Engineer: The target is a cysteine hydrolase from Pseudomonadota.

Target sequence: MKRALLIIDVQYALFDIPPEPDQATEVINHLNQLSEKARQQHAPVIFVQHEDDDFIAYQSQNWQLDKRLIQRDGDYYIRKTTPDSFYKTNLNELLTKLGVTDLVIAGYASEYCVDTTVRKAASLKYNVILASDAHTTHDKPHLTAQQIRKHHTMTLSTMMSFDATIEAKLTKDITFE

Starting binder sequence: SEEERDIELLNELIAIVAKIKLYGLDVSEEGIDEMIAKAEKLLEKGVDPELTRKVIERLKSFQ

Folding the sequences together gives this model.
């Protein structure tokens, strides 16, 4: 069993420019606890960055990772254009090369890129741990961000029909050993 | 400088458009009107006209 940390779309446009997603500062702190724990336990840390030609252009300020995220030499970076971090990216190739079997998944947005990537990872037979206090989103007209975060944690972690497992854990309960 | 402030404002408008378009951010009709007015002023000043026009078009589509 080898775990990697996947941090999805924690980027300047989405976090630094108001309005911030729910509990942005707390989520960033949890992400940094996870990434430092992963590095100390020799697990890969992978940042995924979403890009869109018009509005989150590659290498623009809006595309950059949130400046509060801790980055280290040896971290990995994946570019994507859909909510699915695997679709038309080299993520699966990278994970295979690294011998990864399990993914700790966190980031933004709970109901979009996080949800889509969790489901795709499970379908590809990665065991998933969703970091329940390290994914977030914005309020929507029909639900608060808090309701969305809870709903998606609950929905994803109770899916039982994949060959792989999906669990939800708090940051403090996640290890990379 | 004024140019730096104008570029930063454009980036802010782009980021809000992205959150609305890609992630369903809820913004009031008044908020959209204010952003259109700001973008129209940037267009008058010649700040990245092609991109600024796209921002205006997208903001209007949310109404």
């Amino acid at each position: 069993m080898k775990r990697a940390l996947l941090i999805i779309d924690v980027q300047y446009a989405l976090f630094d420019i108001p309005p911030e997603p729910d509990q942005a500062t707390e989520v960033i702190n949890h992400l940094n606890q996870l990434s430092e724990k992963a590095r100390q336990q020799h697990a890969p840390v992978i940042f995924v960055q979403h890009e869109d030609d018009d509005f989150i252009a590659y290498q623009s300020q809006n595309w950059q990772l949130d400046k509060r995220l801790i980055q280290r030499d040896g971290d990995y970076y994946i570019r994507k254009t859909t909510p699915d971090s695997f679709y038309k990216t080299n993520l699966n190739e990278l994970l295979t090369k690294l011998g990864v079997t399990d993914l700790v998944i966190a980031g933004y947005a709970s109901e979009y890129c996080v949800d889509t990537t969790v489901r795709k990872a499970a379908s590809l037979k990665y065991n998933v741990i969703l970091a329940s206090d390290a994914h977030t989103t914005h309020d929507k007209p029909h639900l608060t961000a808090q309701q969305i975060r809870k709903h998606h944690t609950m929905t994803l972690s109770t899916m039982m029909s994949f060959d792989a497992t999906i669990e939800a854990k708090l940051t403090k309960d996640i290890t990379f050993e | 400088s004024e140019e730096e402030r104008d570029i930063e404002l454009l980036n802010e408008l782009i980021a809000i458009v992205a959150k609305i378009k890609l992630y369903g951010l809820d913004v009031s009709e008044e908020g959209i009107d204010e952003m259109i007015a700001k973008a129209e002023k940037l267009l008058e000043k010649g700040v990245d006209p092609e991109l600024t026009r796209k921002v205006i078009e997208r903001l209007k589509s949310f109404q």

Analyst: All structures and outcomes here are predicted rather than measured, and real binding may differ.

Engineer: The first candidate swaps K19M and L25M in the binder. K19, in helix 1, hydrogen-bonds to the target's backbone at A13, I17 and P19, while loop residue L25 rests against target P19 and H138. What happens to binding?

Analyst: It is predicted to suffer greatly, with no reliable bound arrangement. Methionine cannot replace lysine's side-chain hydrogen bonds, a plausible cause, though either swap could contribute.

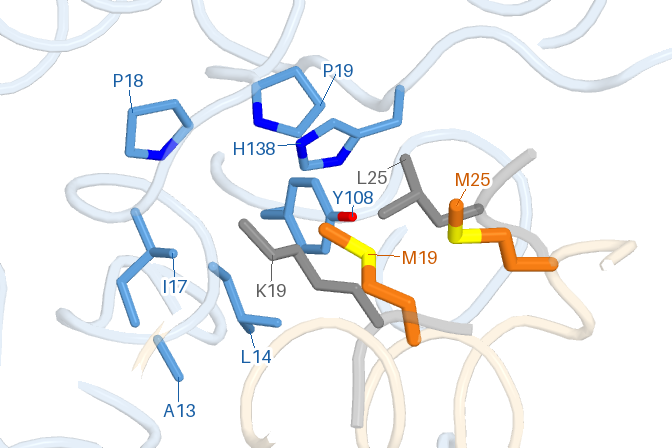
K19M and L25M near target A13, I17, P19 and H138, with old side chains gray, new ones orange and target residues blue. Here and below, any dashes link polar atoms that lie close in one sampled model; the text follows the consensus of the predictions, so the two can differ.

Engineer: Now pair K19M with K21M. Binder K21 forms a salt bridge with target D52 and leans on F55. Which ranks higher, this or the template, our best design so far?

Analyst: The template is predicted to bind more strongly. M21 keeps the F55 contact without the salt bridge, and M19 only grazes the target. Either lost polar interaction could matter.

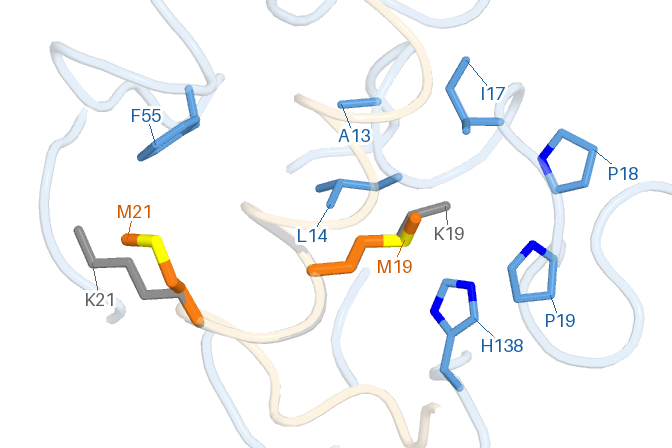
K19M and K21M near target A13, I17, P19 and F55.

Engineer: Take E8K with K19G. Binder E8 has no lasting target contact, unlike the backbone-gripping K19. Gain, loss or neutral?

Analyst: A large predicted loss, with no convincing placement. Glycine removes the lysine's reach and may loosen helix 1, although the charge reversal at 8 could also contribute.

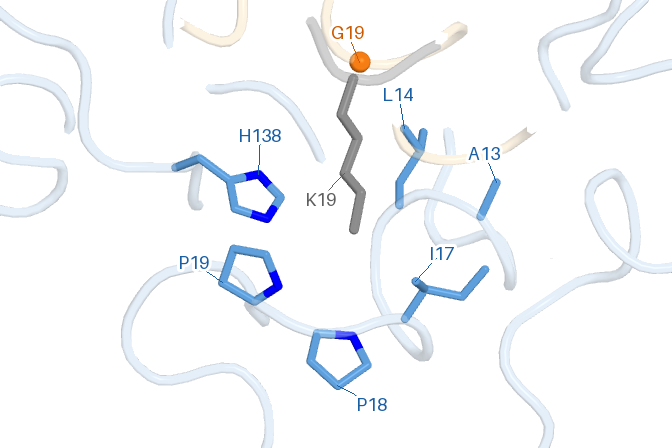
K19G near target A13, L14, I17 and P19.

Engineer: In binder helix 3, K54 forms a salt bridge with target D54. Is K54Y a gain or a loss?

Analyst: Seemingly a loss, in the model. Tyrosine only brushes target D54 and F55, and binder K21 loses its bridge to D52 too. This acidic loop probably prefers a positive partner.

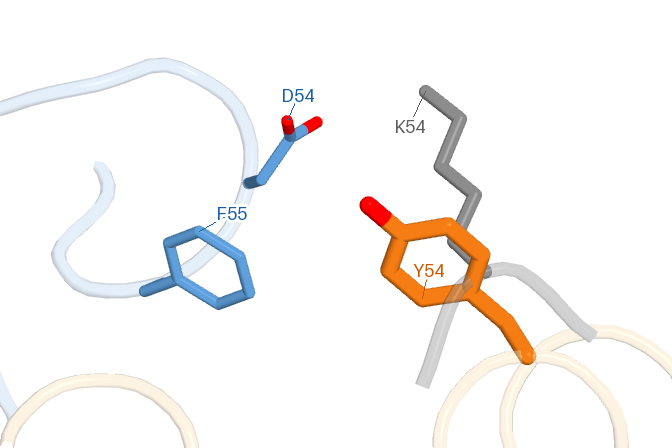
K54Y beside target D54 and F55.

Engineer: What do E8A and L22D do to binding? Binder E8 makes no steady contact, and L22, in helix 1, just skims target H50, I56 and Y112.

Analyst: They are predicted to improve it, so the template now carries both. A8 stays uninvolved, while D22 hydrogen-bonds to target H50 and binder Y23 also meets that histidine. The new bond may outweigh repulsion from nearby target D52, but the swaps' effects cannot be separated.

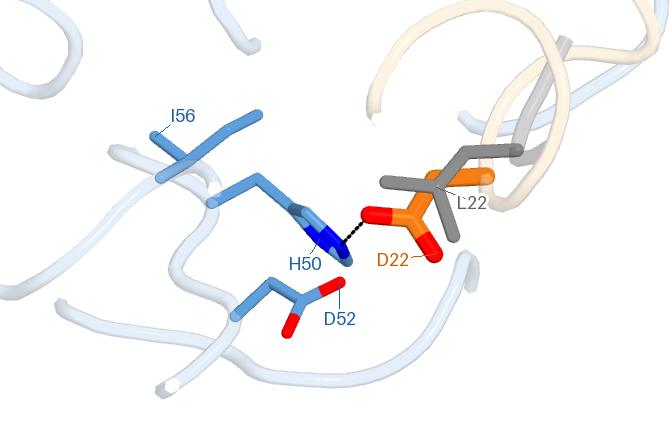
L22D among target H50, D52 and I56.

Engineer: Rank K19S with R58I against that template. Binder K19 still holds the target backbone at I17 and P19, and R58, in helix 3, lies against F55.

Analyst: The template is expected to bind far more strongly, and the candidate finds no dependable pose. Serine is probably too short to reach that backbone, though R58I may share the blame.

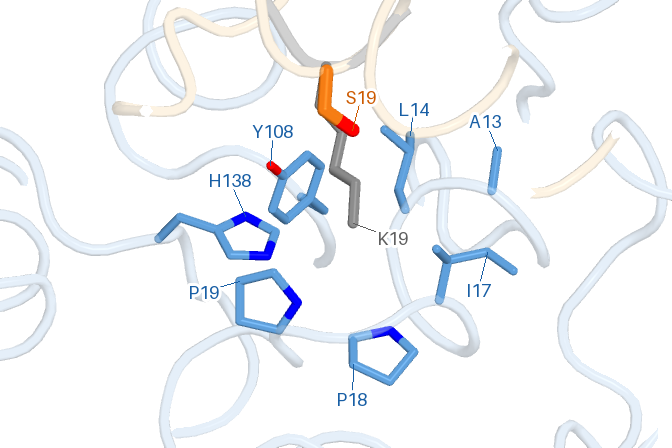
K19S near target L14, I17 and P19.

Engineer: How would you label D22I with K54R? Binder D22 hydrogen-bonds to target H50, and K54 pairs with target D54.

Analyst: A large predicted loss. R54 preserves the salt bridge, while I22 touches H50 and D52 without hydrogen bonding, and binder Y23 leaves H50. A greasy residue between polar groups is the likelier cause, though it isn't isolated.

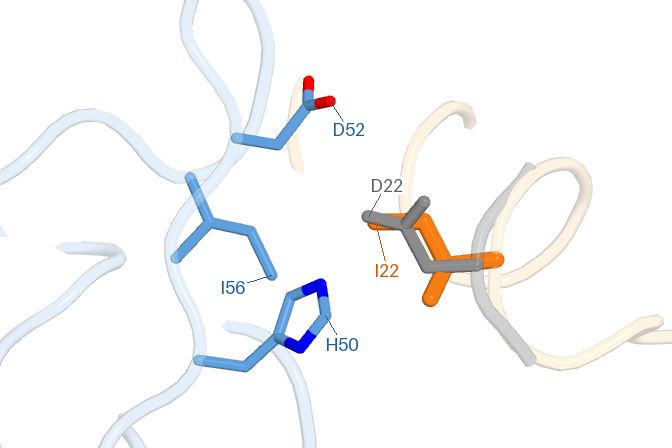
D22I among target H50, D52 and I56.

Engineer: Does L25S help or hurt? The binder's leucine sits against target P19 and H138.

Analyst: It appears to hurt predicted binding. Serine holds no steady contact, and the hydrogen bonds from binder N11 to target N62 and from D22 to H50 disappear. Leucine's nonpolar bulk probably helps seat the binder.

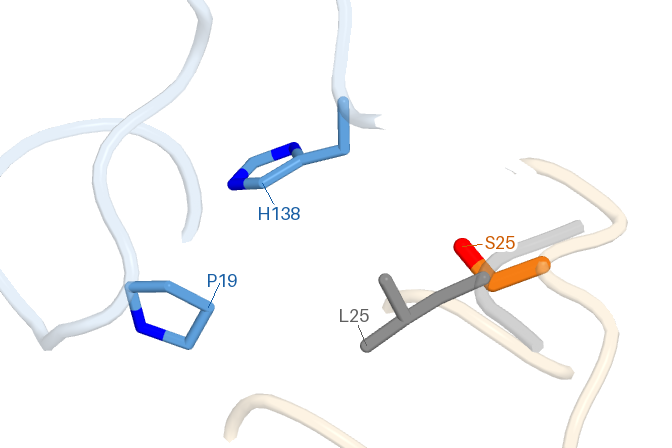
L25S near target P19 and H138.

Engineer: Consider N11D with D22I. In the binder's helix 1, N11 hydrogen-bonds to target N62, and D22 to H50. The effect on binding?

Analyst: It is predicted to drop sharply. D11 only grazes target I17 and N62, and I22 lies against H50, D52 and I56. Both hydrogen bonds are gone. Suspicion of isoleucine grows, but again it has company.

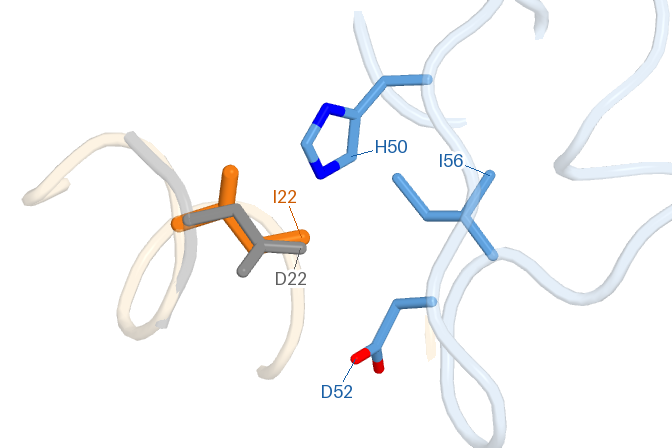
D22I beside target H50, D52 and I56.

Engineer: Binder R58 rests on target F55. Which is stronger, R58K or the template?

Analyst: The candidate appears stronger in the prediction, and K58 joins the template. Lysine keeps the positive charge and still meets F55. Its slimmer tip may fit more easily, but the contacts don't explain the gain.

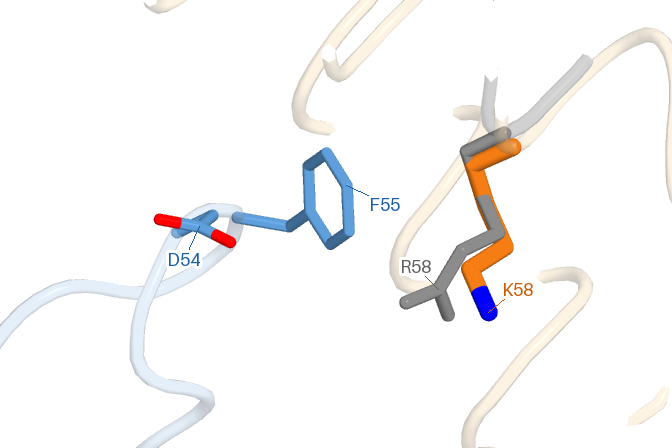
R58K near target D54 and F55.

Engineer: Binder I14, in helix 1, also touches target F55. Is I14A a gain, a loss or neutral?

Analyst: A predicted gain, and it is carried forward. Alanine still touches the ring, binder K54 and V55 now reach it while A18 lets go, and N11 gains a backbone hydrogen bond with target N62. The smaller side chain may let helix 3 close in.

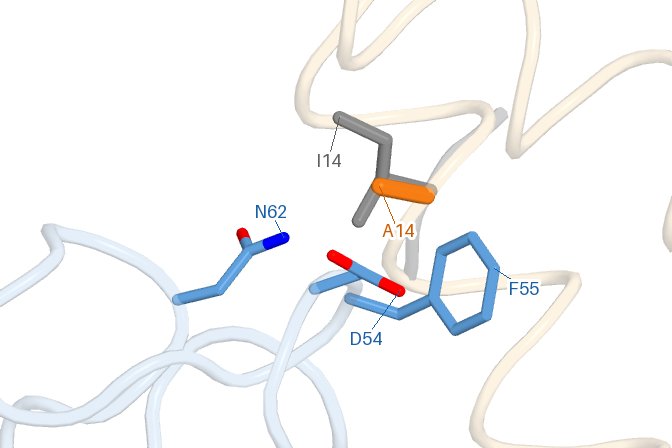
I14A near target D54, F55 and N62.

Engineer: What is your view of L25A with K54R? Binder L25 covers target P19 and H138, and K54 now touches F55 as well as bridging to D54.

Analyst: Seemingly a loss, as modelled. A25 only skims target K140, binder K19 loses its bond to P19, and R54 keeps the bridge but misses F55. Thinner packing at either site could be responsible.

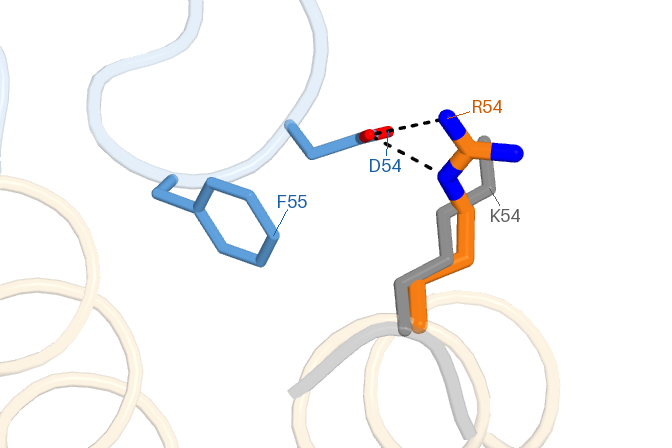
K54R beside target D54 and F55.

Engineer: Binder V17, in helix 1, is another neighbour of target F55. What does V17M do to binding?

Analyst: It is predicted to impair it. Methionine reaches F55, but binder K54 no longer does. The longer side chain may crowd the space around the ring.

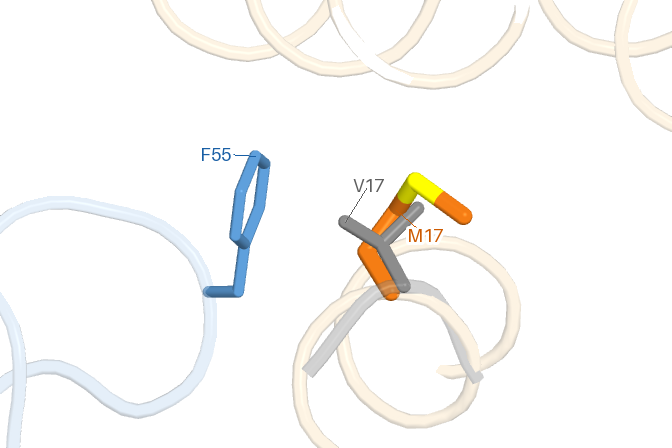
V17M against target F55.

Engineer: Rank A15E against the template. This alanine in the binder's helix 1 nestles against target A13 and I17.

Analyst: The template is predicted to be far stronger, and the candidate has no trustworthy bound position. A snug, nonpolar spot probably cannot accommodate a long, charged side chain.

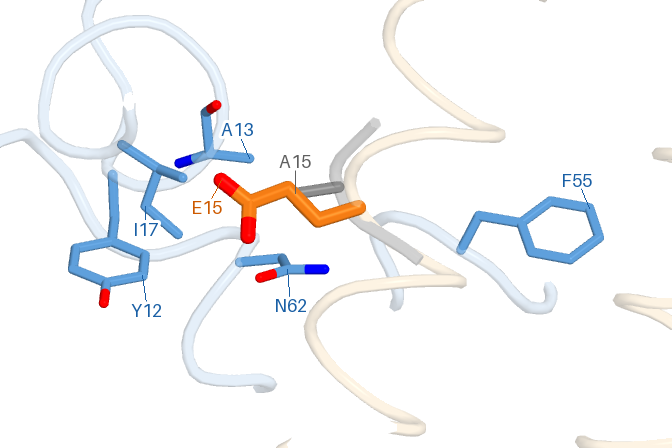
A15E near target Y12, A13 and I17.

Engineer: Binder Y23, late in helix 1, hydrogen-bonds to target D9, contacts L14, H50, Y108 and C113, and makes a backbone hydrogen bond with K140. What label does Y23H get?

Analyst: A large predicted loss. Histidine keeps the D9 bond and the same packing partners, and binder G24 takes over the K140 bond, so the contacts hardly explain it. Perhaps the smaller, more polar ring fills the pocket poorly.

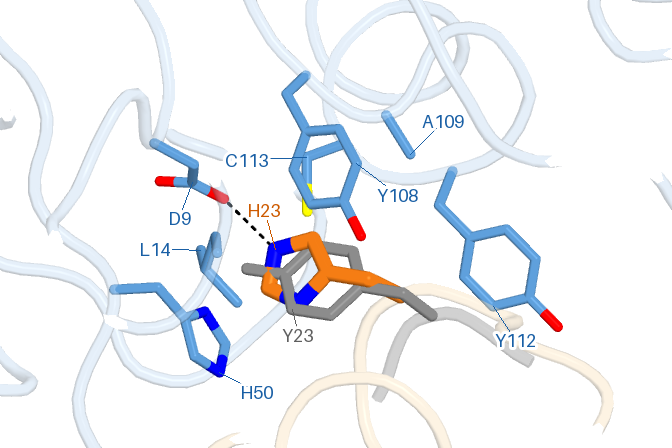
Y23H among target D9, L14, H50, Y108 and C113.

Engineer: Back at binder V17, against target F55, does V17W gain or lose?

Analyst: It seems to lose heavily in the prediction. Tryptophan touches target D54 and F55, and new contacts form elsewhere, but binder K21 leaves F55, and the N11 backbone bond to N62 and D22 bond to H50 break. As with methionine, extra bulk probably displaces neighbours.

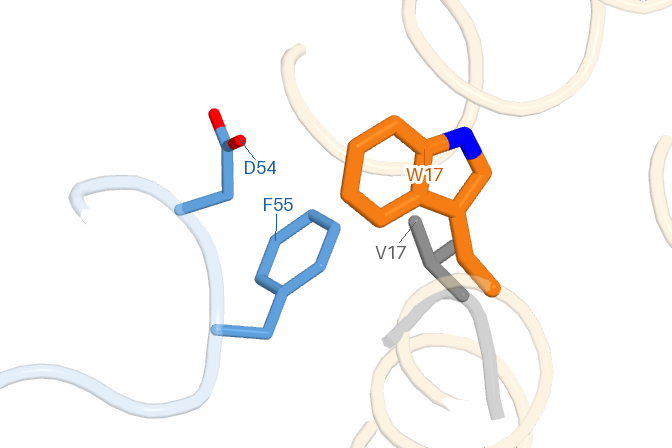
V17W beside target D54 and F55.

Engineer: And L25E, replacing the binder leucine that lies on target P19 and H138? What happens to binding?

Analyst: It is expected to weaken. Glutamate only brushes P19 and K140, forming no salt bridge, and binder K19 loses its bond to P19. As with serine, nonpolar coverage seems to be what is missing.

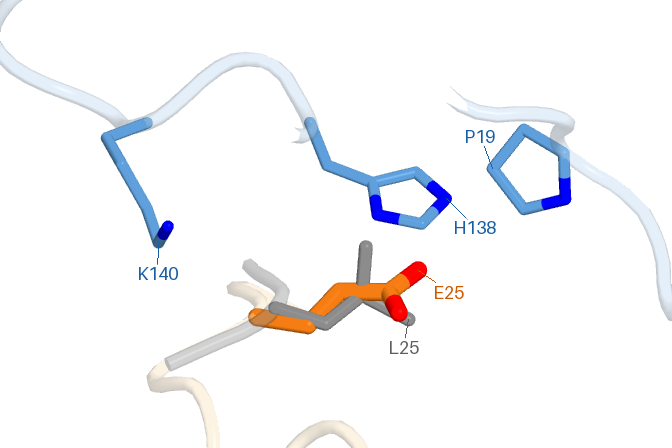
L25E near target P19, H138 and K140.

Engineer: Compare A15Q plus K19Q with the template. Binder A15 fits against target A13 and I17, while K19 touches L14 and bonds to the I17 and P19 backbone.

Analyst: The template is predicted to bind much more strongly. Q15 hydrogen-bonds to the target backbone at A13, L14 and I17, but Q19 only touches H138, and binder K21 trades D52 for D54 and leaves F55. Crowding at 15, the missing lysine or both may shift the helix.

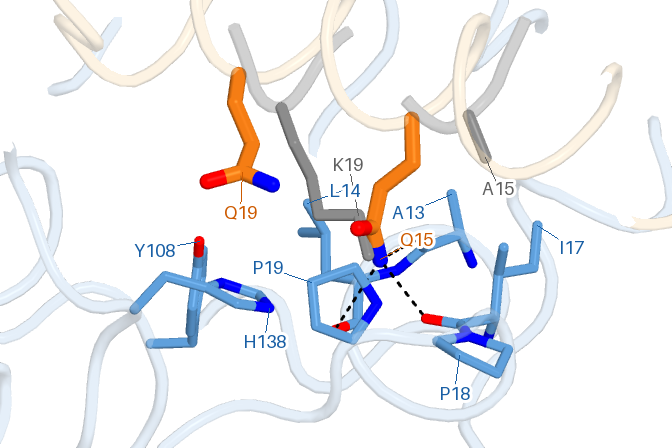
A15Q and K19Q near target A13, L14, I17 and H138.

Engineer: Y23M replaces the binder tyrosine that bonds to target D9 amid L14, H50, Y108 and C113. Gain, loss or neutral?

Analyst: A predicted loss, though smaller than with histidine. Methionine keeps those packing partners but lacks the D9 bond. Since histidine retains that bond and fares worse, nonpolar filling may matter more, and tyrosine supplies both.

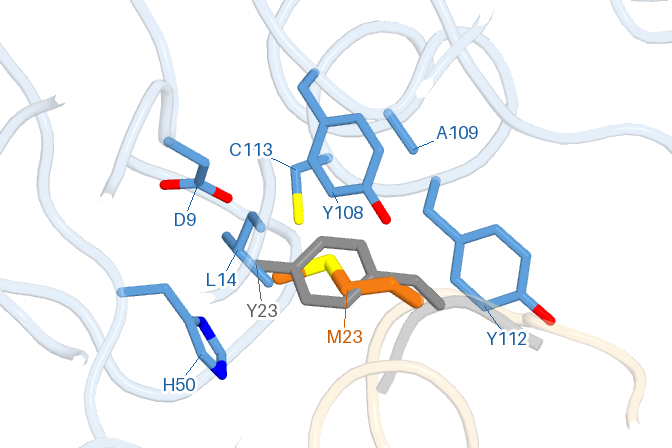
Y23M among target D9, L14, H50, Y108 and C113.

Engineer: Which design is best overall?

Analyst: The template carrying E8A, I14A, L22D and R58K. It has a confidently modelled interface and is predicted to bind far better than the start.

Final binder sequence: SEEERDIALLNELAAIVAKIKDYGLDVSEEGIDEMIAKAEKLLEKGVDPELTRKVIEKLKSFQ

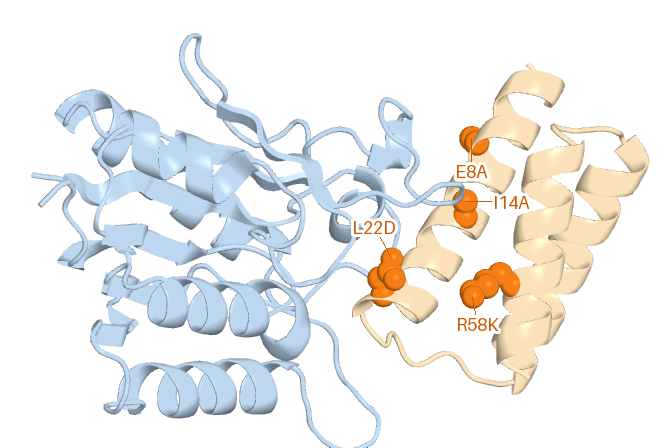
The final complex, with the target pale blue, the binder pale orange and side chains that differ from the start as orange spheres.

Engineer: What does this target want from a binder?

Analyst: The predictions favor a close-fitting helix 1, supported by helix 3. On the binder, they favor tyrosine at 23 to fill the pocket by target D9, leucine at 25 over P19 and H138, and alanine at 15 against A13 and I17. Lysine at 19 appears to anchor the target backbone, and aspartate at 22 bonds to H50, although neither position is ever swapped alone.

Around target F55, they favor compact binder residues, alanine at 14 and valine at 17, with lysine at 58. Lysines at 21 and 54 suit target D52 and D54. The things to avoid are added bulk at 15 or 17, polar residues at 25, histidine or methionine at 23, and swaps that give up the salt bridges or the hydrogen bonds at 19 and 22.